Scientist: Which surface of the target, a glutaredoxin-like protein from Saccharomycetales, does this nanobody cover?

Target: MRISQYLLKSVTFYTRPQCGLCGTAKTNLMAAGKTVPFDYKEVNIDEPENKEFYDLYAFDVPVMKFEDGSSEKIVMHRITTEQAIETLNSL

Starting nanobody: QVQLQESGGGLVQAGSSLRLACAATGSIVHFKRAGWYRQAPGKQRGMVAIILSGGETEYADSVKGRFTISRDNAKNTVYLQMNSLKPEDTATYYCHAFIFDGGEIGNRAKEYWGQGTQVTVSS

This is the structural model for those sequences.
């Protein structure tokens, strides 16, 4: 169920092909969505149109940006399902 | 309320040096990563230099050997020493940082951008 405040919790997952940490992080993040719903967005930073995000995040993928329209938190590299739930709730 | 504040920009002649500073203000901070990005009119913003929490650095090819990034943790400040400036270095220079959230050490951070400082290099 989405938040009733006209703003949605969202997580943007910045990733790249052949990223050893990205699969596990995504799995754990999606499991958290069963407890605290969010809109999921994925950005492949190696695509030419995403060069700005490559320049920012290439050394830290996966980068997970949690937002609710007024707040943001960033988690990098690894995340557990419990940390994702806590981060979503701290927004 | 952390804010990044750039200083040190200006108008200089080719071959000159400038030193940019980016100070984190508001509270005690621990940089996870900091860097300088620049944007010239009509171009995308691009990486110039970054410094990681462990001190490792990375530079754009166009500035290697001329620019040096450094950090003073006691002052919460990141510097860009720019030597042998060229007209092609003309841009707005932005400080960017990931700062550990609430002083925590780990993988959670907030992203900050400075307001930008203009560097103009005339021939």
């Amino acid at each position: 169920m989405r938040i009733s405040q006209y703003l949605l919790k969202s997580v943007t997952f910045y990733t790249r092909p052949q990223c050893g940490l990205c699969g596990t992080a995504k799995t754990n993040l999606m499991a958290a969505g069963k407890t605290v719903p969010f809109d999921y967005k994925e950005v492949n930073i190696d695509e030419p149109e995403n060069k700005e995000f490559y320049d920012l995040y290439a050394f830290d993928v996966p980068v997970m940006k949690f937002e609710d329209g007024s707040s943001e938190k960033i988690v990098m590299h690894r995340i557990t399902t419990e940390q994702a739930i806590e981060t979503l709730n701290s927004l | 309320q952390v804010q990044l504040q750039e200083s040190g920009g200006g108008l200089v002649q080719a071959g000159s040096s400038l030193r940019l500073a980016c100070a984190a203000t508001g509270s005690i901070v621990h940089f996870k990563r900091a860097g300088w990005y620049r944007q010239a009119p009509g171009k995308q913003r691009g990486m110039v230099a970054i410094i990681l929490s462990g001190g490792e650095t990375e530079y754009a090819d166009s500035v290697k050997g001329r620019f040096t990034i450094s950090r003073d943790n006691a002052k919460n400040t990141v510097y860009l020493q720019m030597n042998s400036l060229k007209p092609e270095d003309t841009a707005t220079y932005y400080c960017h940082a990931f700062i550990f959230d609430g002083g925590e050490i780990g993988n959670r951070a907030k992203e900050y951008w400075g307001q930008g400082t203009q560097v103009t290099v005339s021939s």

Colleague: It covers the target's helix and loop from Asp55 to Asp60, and a strand around Ile74 and Met76 that pairs with the binder's CDR3 loop. Numbering is sequential along each chain, without an antibody scheme. None of these binders has been made or tested; structures and outcomes alike are computed.

Scientist: Take the best design so far as the baseline for each mutant. Does A109R improve binding?

Colleague: No, predicted binding is worse. The binder's Ala109 makes a backbone hydrogen bond with target Ile74, and the mutant has no reliable pose. A long, charged side chain may suit this hydrophobic spot poorly.

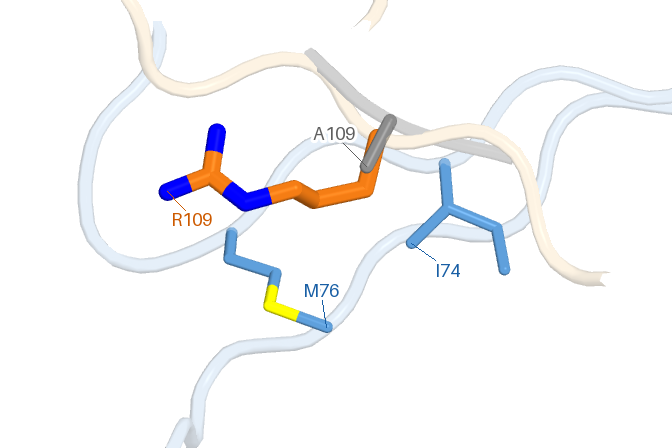
A109R near target Ile74 and Met76, with the old side chain gray, the new orange and target residues blue. Dashes in these pictures mark polar contacts in a single prediction; the description keeps to bonds found in a majority of the models.

Scientist: Is E58W/F98H a gain or a loss?

Colleague: A predicted loss, with no dependable placement. In the baseline, binder Glu58 touches target Phe59, and binder Phe98 rests on target Tyr57, Ile74 and Met76. Histidine may be too polar there, though either change could be responsible.

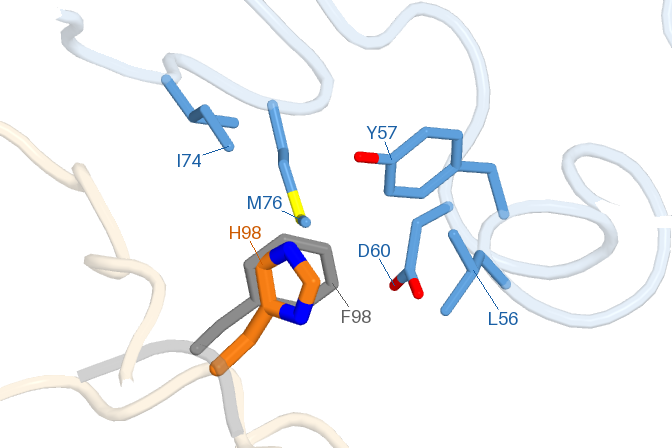
F98H near target Tyr57, Ile74 and Met76.

Scientist: Would R108K make the binder better?

Colleague: Probably not; it is modelled as worse. Binder Arg108 forms a salt bridge with target Glu86 and a hydrogen bond with Thr87. Lysine keeps the charge, yet the pose becomes uncertain, so positive charge alone seems insufficient.

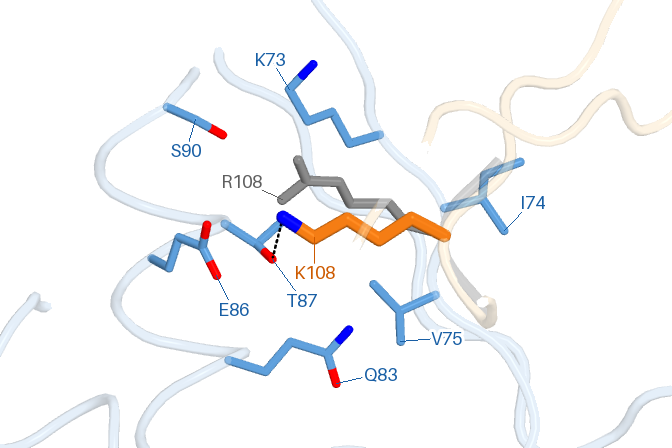
R108K near target Lys73, Glu86 and Thr87.

Scientist: Say what L52F/I105P/A109V does to the interaction.

Colleague: It tightens the predicted interaction greatly and becomes the baseline. Binder Phe52 now reaches target Phe59, binder Pro105 meets target Val75 and Gln83, and binder Val109 keeps its backbone bond while nestling against target Ile74 and Met76. Together, the added packing seems to outweigh polar contacts lost by binder Asp101 and Asn107.

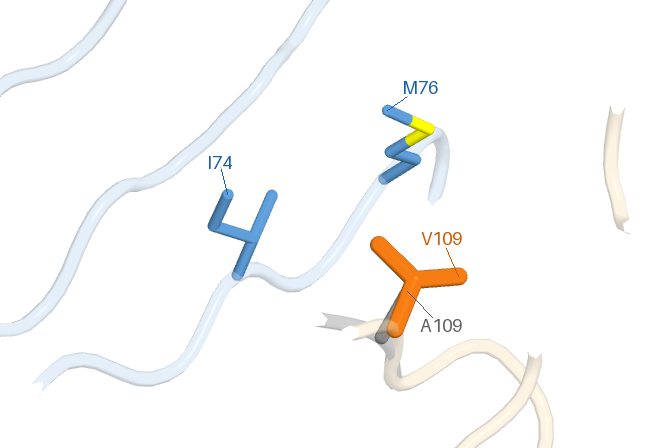
A109V beside target Ile74 and Met76.

Scientist: Does R108E bind less or more avidly than that baseline?

Colleague: More avidly, by prediction, so it carries forward. Binder Arg108 by now lies near target Lys73, and glutamate probably relieves that repulsion while hydrogen-bonding to target Gln83. Binder Asn107 regains its backbone pairing with target Met76 and its bond to Gln83, although binder Pro105 loses its packing.

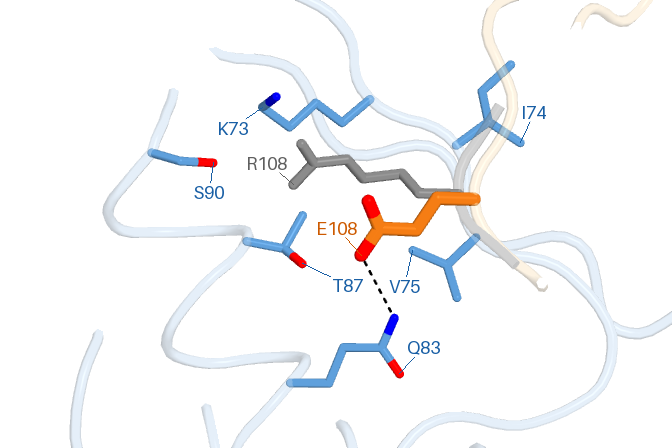
R108E near target Lys73 and Gln83.

Scientist: What's the verdict on F52L/V109A/K110R?

Colleague: Unfavorable, with far weaker predicted binding and no settled pose. The reversions presumably give up packing against target Phe59, Ile74 and Met76, while binder position 110 stays positive, like nearby target Lys73. Their separate effects are unknown.

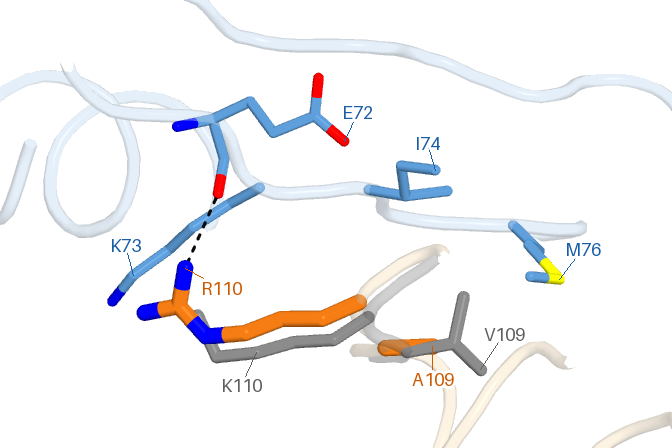
V109A/K110R near target Lys73, Ile74 and Met76.

Scientist: Does E58Y/F98M/V109M improve binding?

Colleague: No, it is computed to be worse. Binder Tyr58 and Met109 keep their predecessors' partners, while binder Met98 trades target Tyr57 for Ile74. Flexible methionines may fit less snugly, but the contacts identify no clear cause.

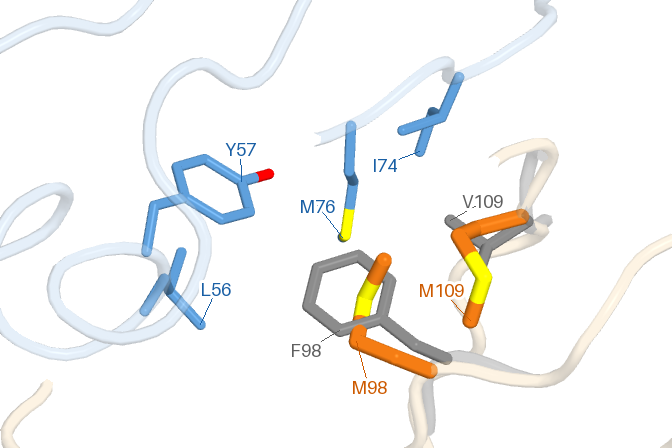
F98M/V109M near target Tyr57, Ile74 and Met76.

Scientist: Is R33Y a gain or a loss?

Colleague: A large predicted loss. Binder Arg33 forms a salt bridge with target Asp60 and a hydrogen bond to the Leu56 backbone. The mutant cannot be placed reliably, plausibly because tyrosine offers no countercharge.

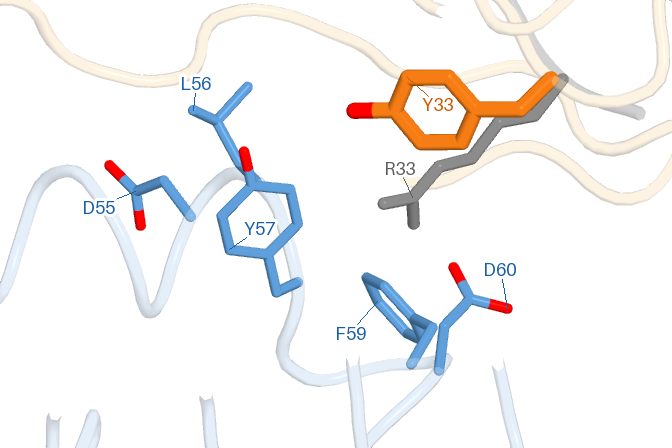
R33Y laid onto the earlier pose, near target Leu56 and Asp60.

Scientist: Would I50L/H96E/E108Y make the binder better?

Colleague: Probably not; the prediction is far worse, with an uncertain pose. Binder Ile50, His96 and Glu108 contact target Phe59, Leu56 and Gln83, respectively. Placing an acid against that leucine could be costly, but this change isn't isolated.

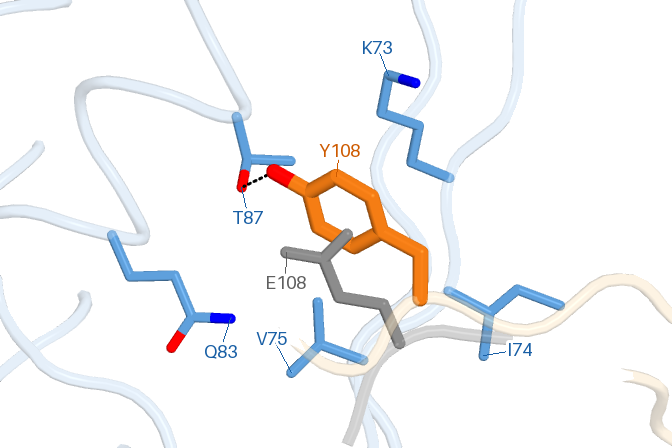
E108Y near target Lys73, Val75 and Gln83.

Scientist: Say what E58L does to the interaction.

Colleague: Nothing notable; the modelled interaction holds, and the baseline stays. Both side chains lean on target Phe59, suggesting the binder's charge here is dispensable.

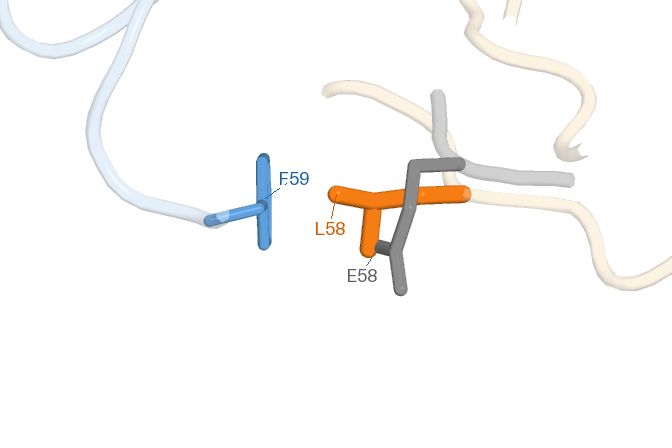
E58L beside target Phe59.

Scientist: Does E108W/E111D bind less or more avidly?

Colleague: Far less avidly, by prediction. Binder Trp108 spreads over target Lys73, Glu86, Thr87 and Ser90 but gives up the bond to Gln83. Binder Asp111, perhaps too short, loses the salt bridge to target Lys65. The broader packing apparently cannot compensate.

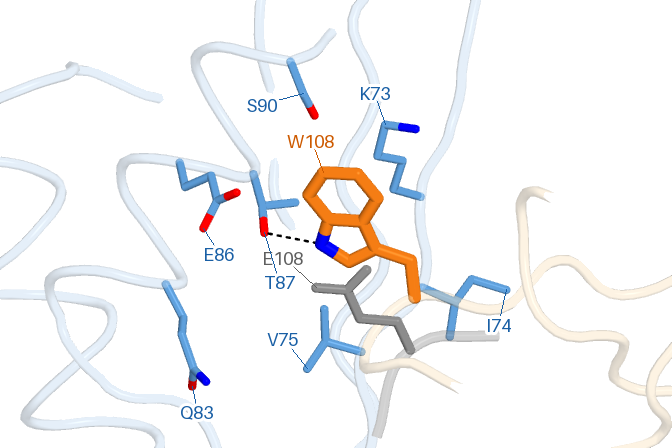
E108W near target Lys73, Gln83, Glu86 and Thr87.

Scientist: What's the verdict on N107S?

Colleague: Unfavorable, with much weaker binding expected. Serine keeps the bonds to target Met76 and Gln83 but loses Val75 packing and the bond to the Arg78 backbone, probably for lack of reach. Binder Glu108 and Met47 also lose hydrogen bonds.

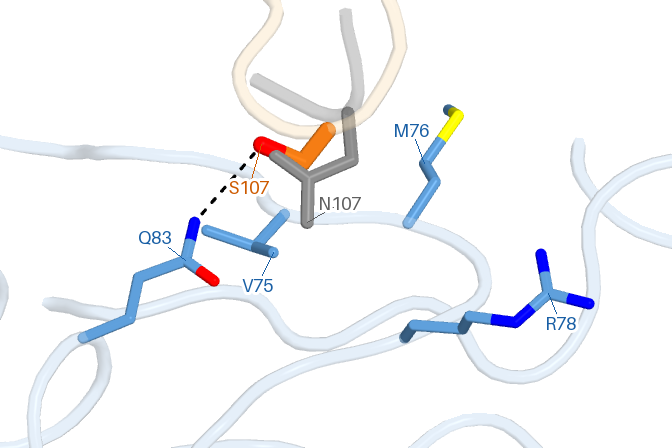
N107S near target Val75, Met76, Arg78 and Gln83.

Scientist: Does R33D/E58D improve binding?

Colleague: No, predicted binding is far worse, and no convincing pose emerges. Binder Asp33 would face target Asp60, likely turning attraction into repulsion. Shortening binder Glu58 may also cost contact with target Phe59.

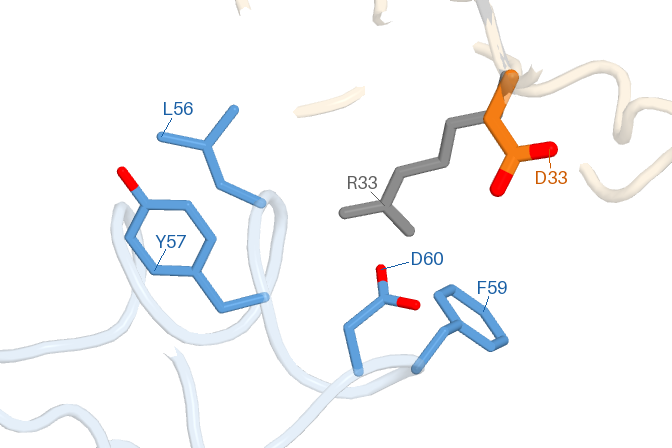
R33D laid onto the earlier pose, near target Leu56 and Asp60.

Scientist: Is K32Y/E58Y a gain or a loss?

Colleague: A predicted gain, and both changes join the baseline. Binder Lys32 has a salt bridge to target Asp60 and touches Met76. Tyrosine instead hydrogen-bonds to target Asp60 and His77, lying against both and Met76. Binder Tyr58 keeps the contact with target Phe59. The richer contacts point to position 32, without proving it.

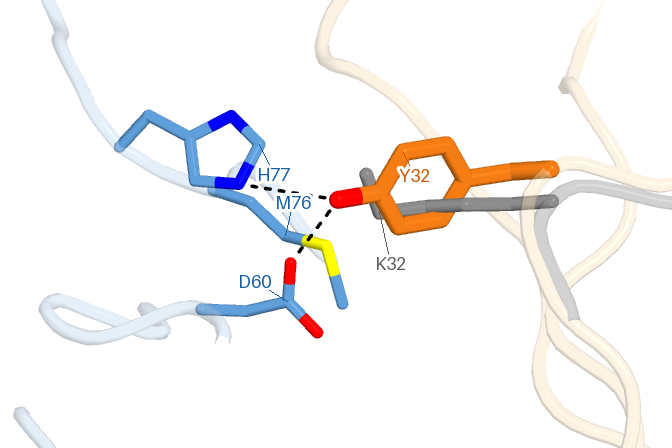
K32Y near target Asp60, Met76 and His77.

Scientist: Would H96F/V109L make the binder better?

Colleague: Probably not; it is modelled as far worse, with no trustworthy placement. Binder His96 already sits against target Leu56, and binder Val109 against target Ile74 and Met76. Either larger replacement might crowd its site.

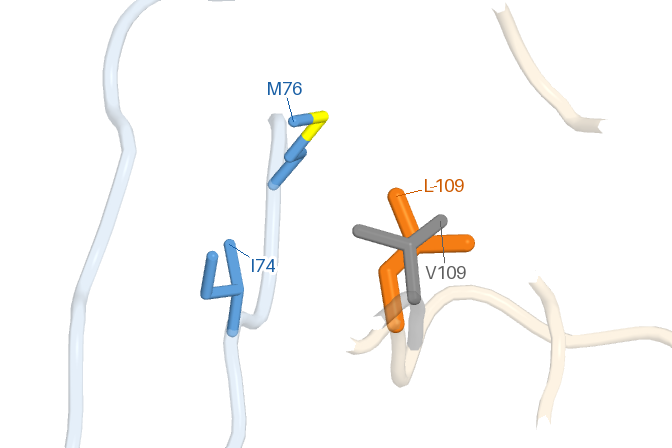
V109L beside target Ile74 and Met76.

Scientist: Say what R33F/H96F/N107Q does to the interaction.

Colleague: It loosens the predicted interaction greatly, leaving the pose unresolved. The binder loses its countercharge to target Asp60, and may disturb its packing on target Leu56 and its bonds to Met76, Arg78 and Gln83. Any of these could contribute.

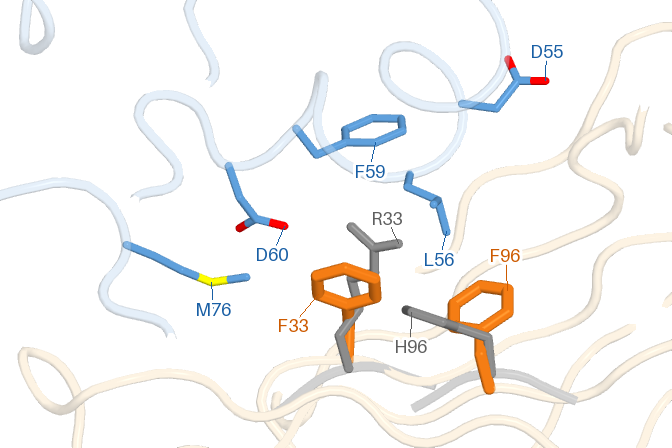
R33F/H96F laid onto the earlier pose, near target Leu56 and Asp60.

Scientist: Does I50V bind less or more avidly?

Colleague: About equally, by prediction, so the baseline keeps Ile50. The smaller valine still reaches target Phe59. Elsewhere, binder Arg45 gains a salt bridge to target Glu52, while binder Tyr32 loses its bond to target His77.

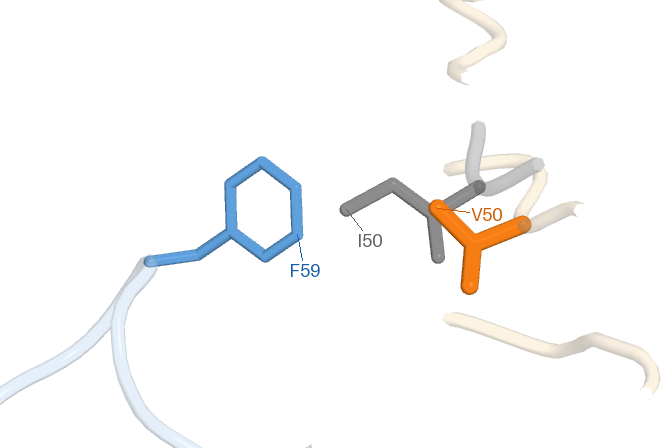
I50V beside target Phe59.

Scientist: What's the verdict on R33I?

Colleague: Unfavorable, with far weaker computed binding and no clear pose. Isoleucine's side chain can reproduce neither arginine's salt bridge to target Asp60 nor its bond to the Leu56 backbone, which probably explains the drop.

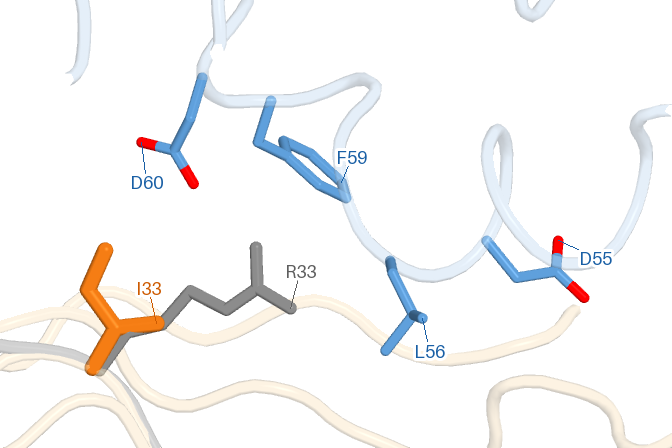
R33I laid onto the earlier pose, near target Leu56 and Asp60.

Scientist: Does R33K improve binding?

Colleague: Yes, predicted binding improves, and the change is kept. Lysine preserves both interactions, with target Asp60 and Leu56, and binder Glu111 gains packing against target Tyr57. The retained charge likely explains why lysine is tolerated, but the contacts don't clearly show why it beats arginine.

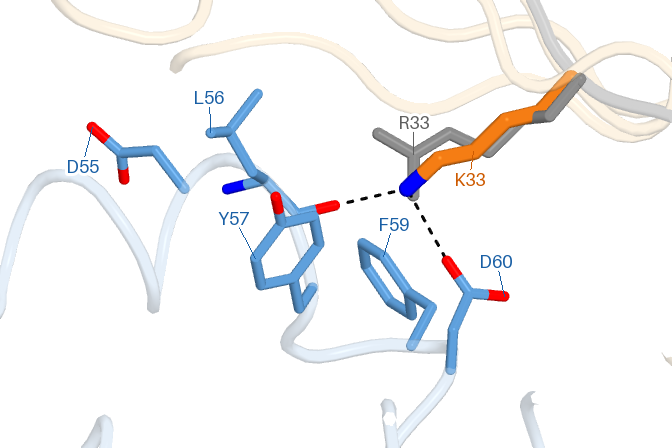
R33K near target Leu56, Tyr57 and Asp60.

Scientist: Which design is best overall?

Colleague: That one, carrying K32Y/R33K/L52F/E58Y/I105P/R108E/A109V. It is predicted to bind far better than the start, with a confidently modelled interface.

Final nanobody: QVQLQESGGGLVQAGSSLRLACAATGSIVHFYKAGWYRQAPGKQRGMVAIIFSGGETYYADSVKGRFTISRDNAKNTVYLQMNSLKPEDTATYYCHAFIFDGGEPGNEVKEYWGQGTQVTVSS

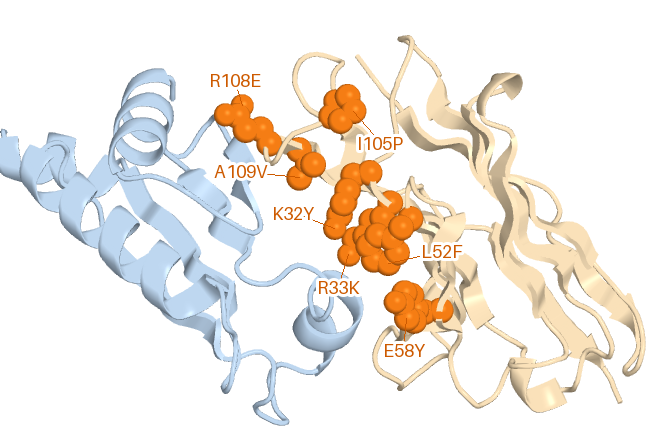
The final complex, with the target pale blue, the binder pale orange and side chains that differ from the start as orange spheres.

Scientist: So what does this target want from a binder?

Colleague: Around target Asp60, the predictions favor a positive side chain at binder position 33, preferably lysine, with tyrosine next door at 32. Target Phe59 is covered by binder aromatics at 52 and 58, though 58 also accepts glutamate or leucine. Binder His96 and Phe98 are best kept against target Leu56 and Tyr57.

Along the target's strand, they favor backbone pairing through binder Asn107 and Val109, the valine supplying compact hydrophobic packing. Glutamates at binder positions 108 and 111 reach target Gln83 and Lys65. The preferences at 32, 52, 96, 98 and 111, and for valine at 109, rest on combined changes and are less certain.

In the binder, the predictions argue against neutral or acidic residues at 33, shortening Asn107, and arginine at 109. More tentatively, they disfavor shortening Glu111, large aromatics at 96 or 108, and side chains larger than valine at 109.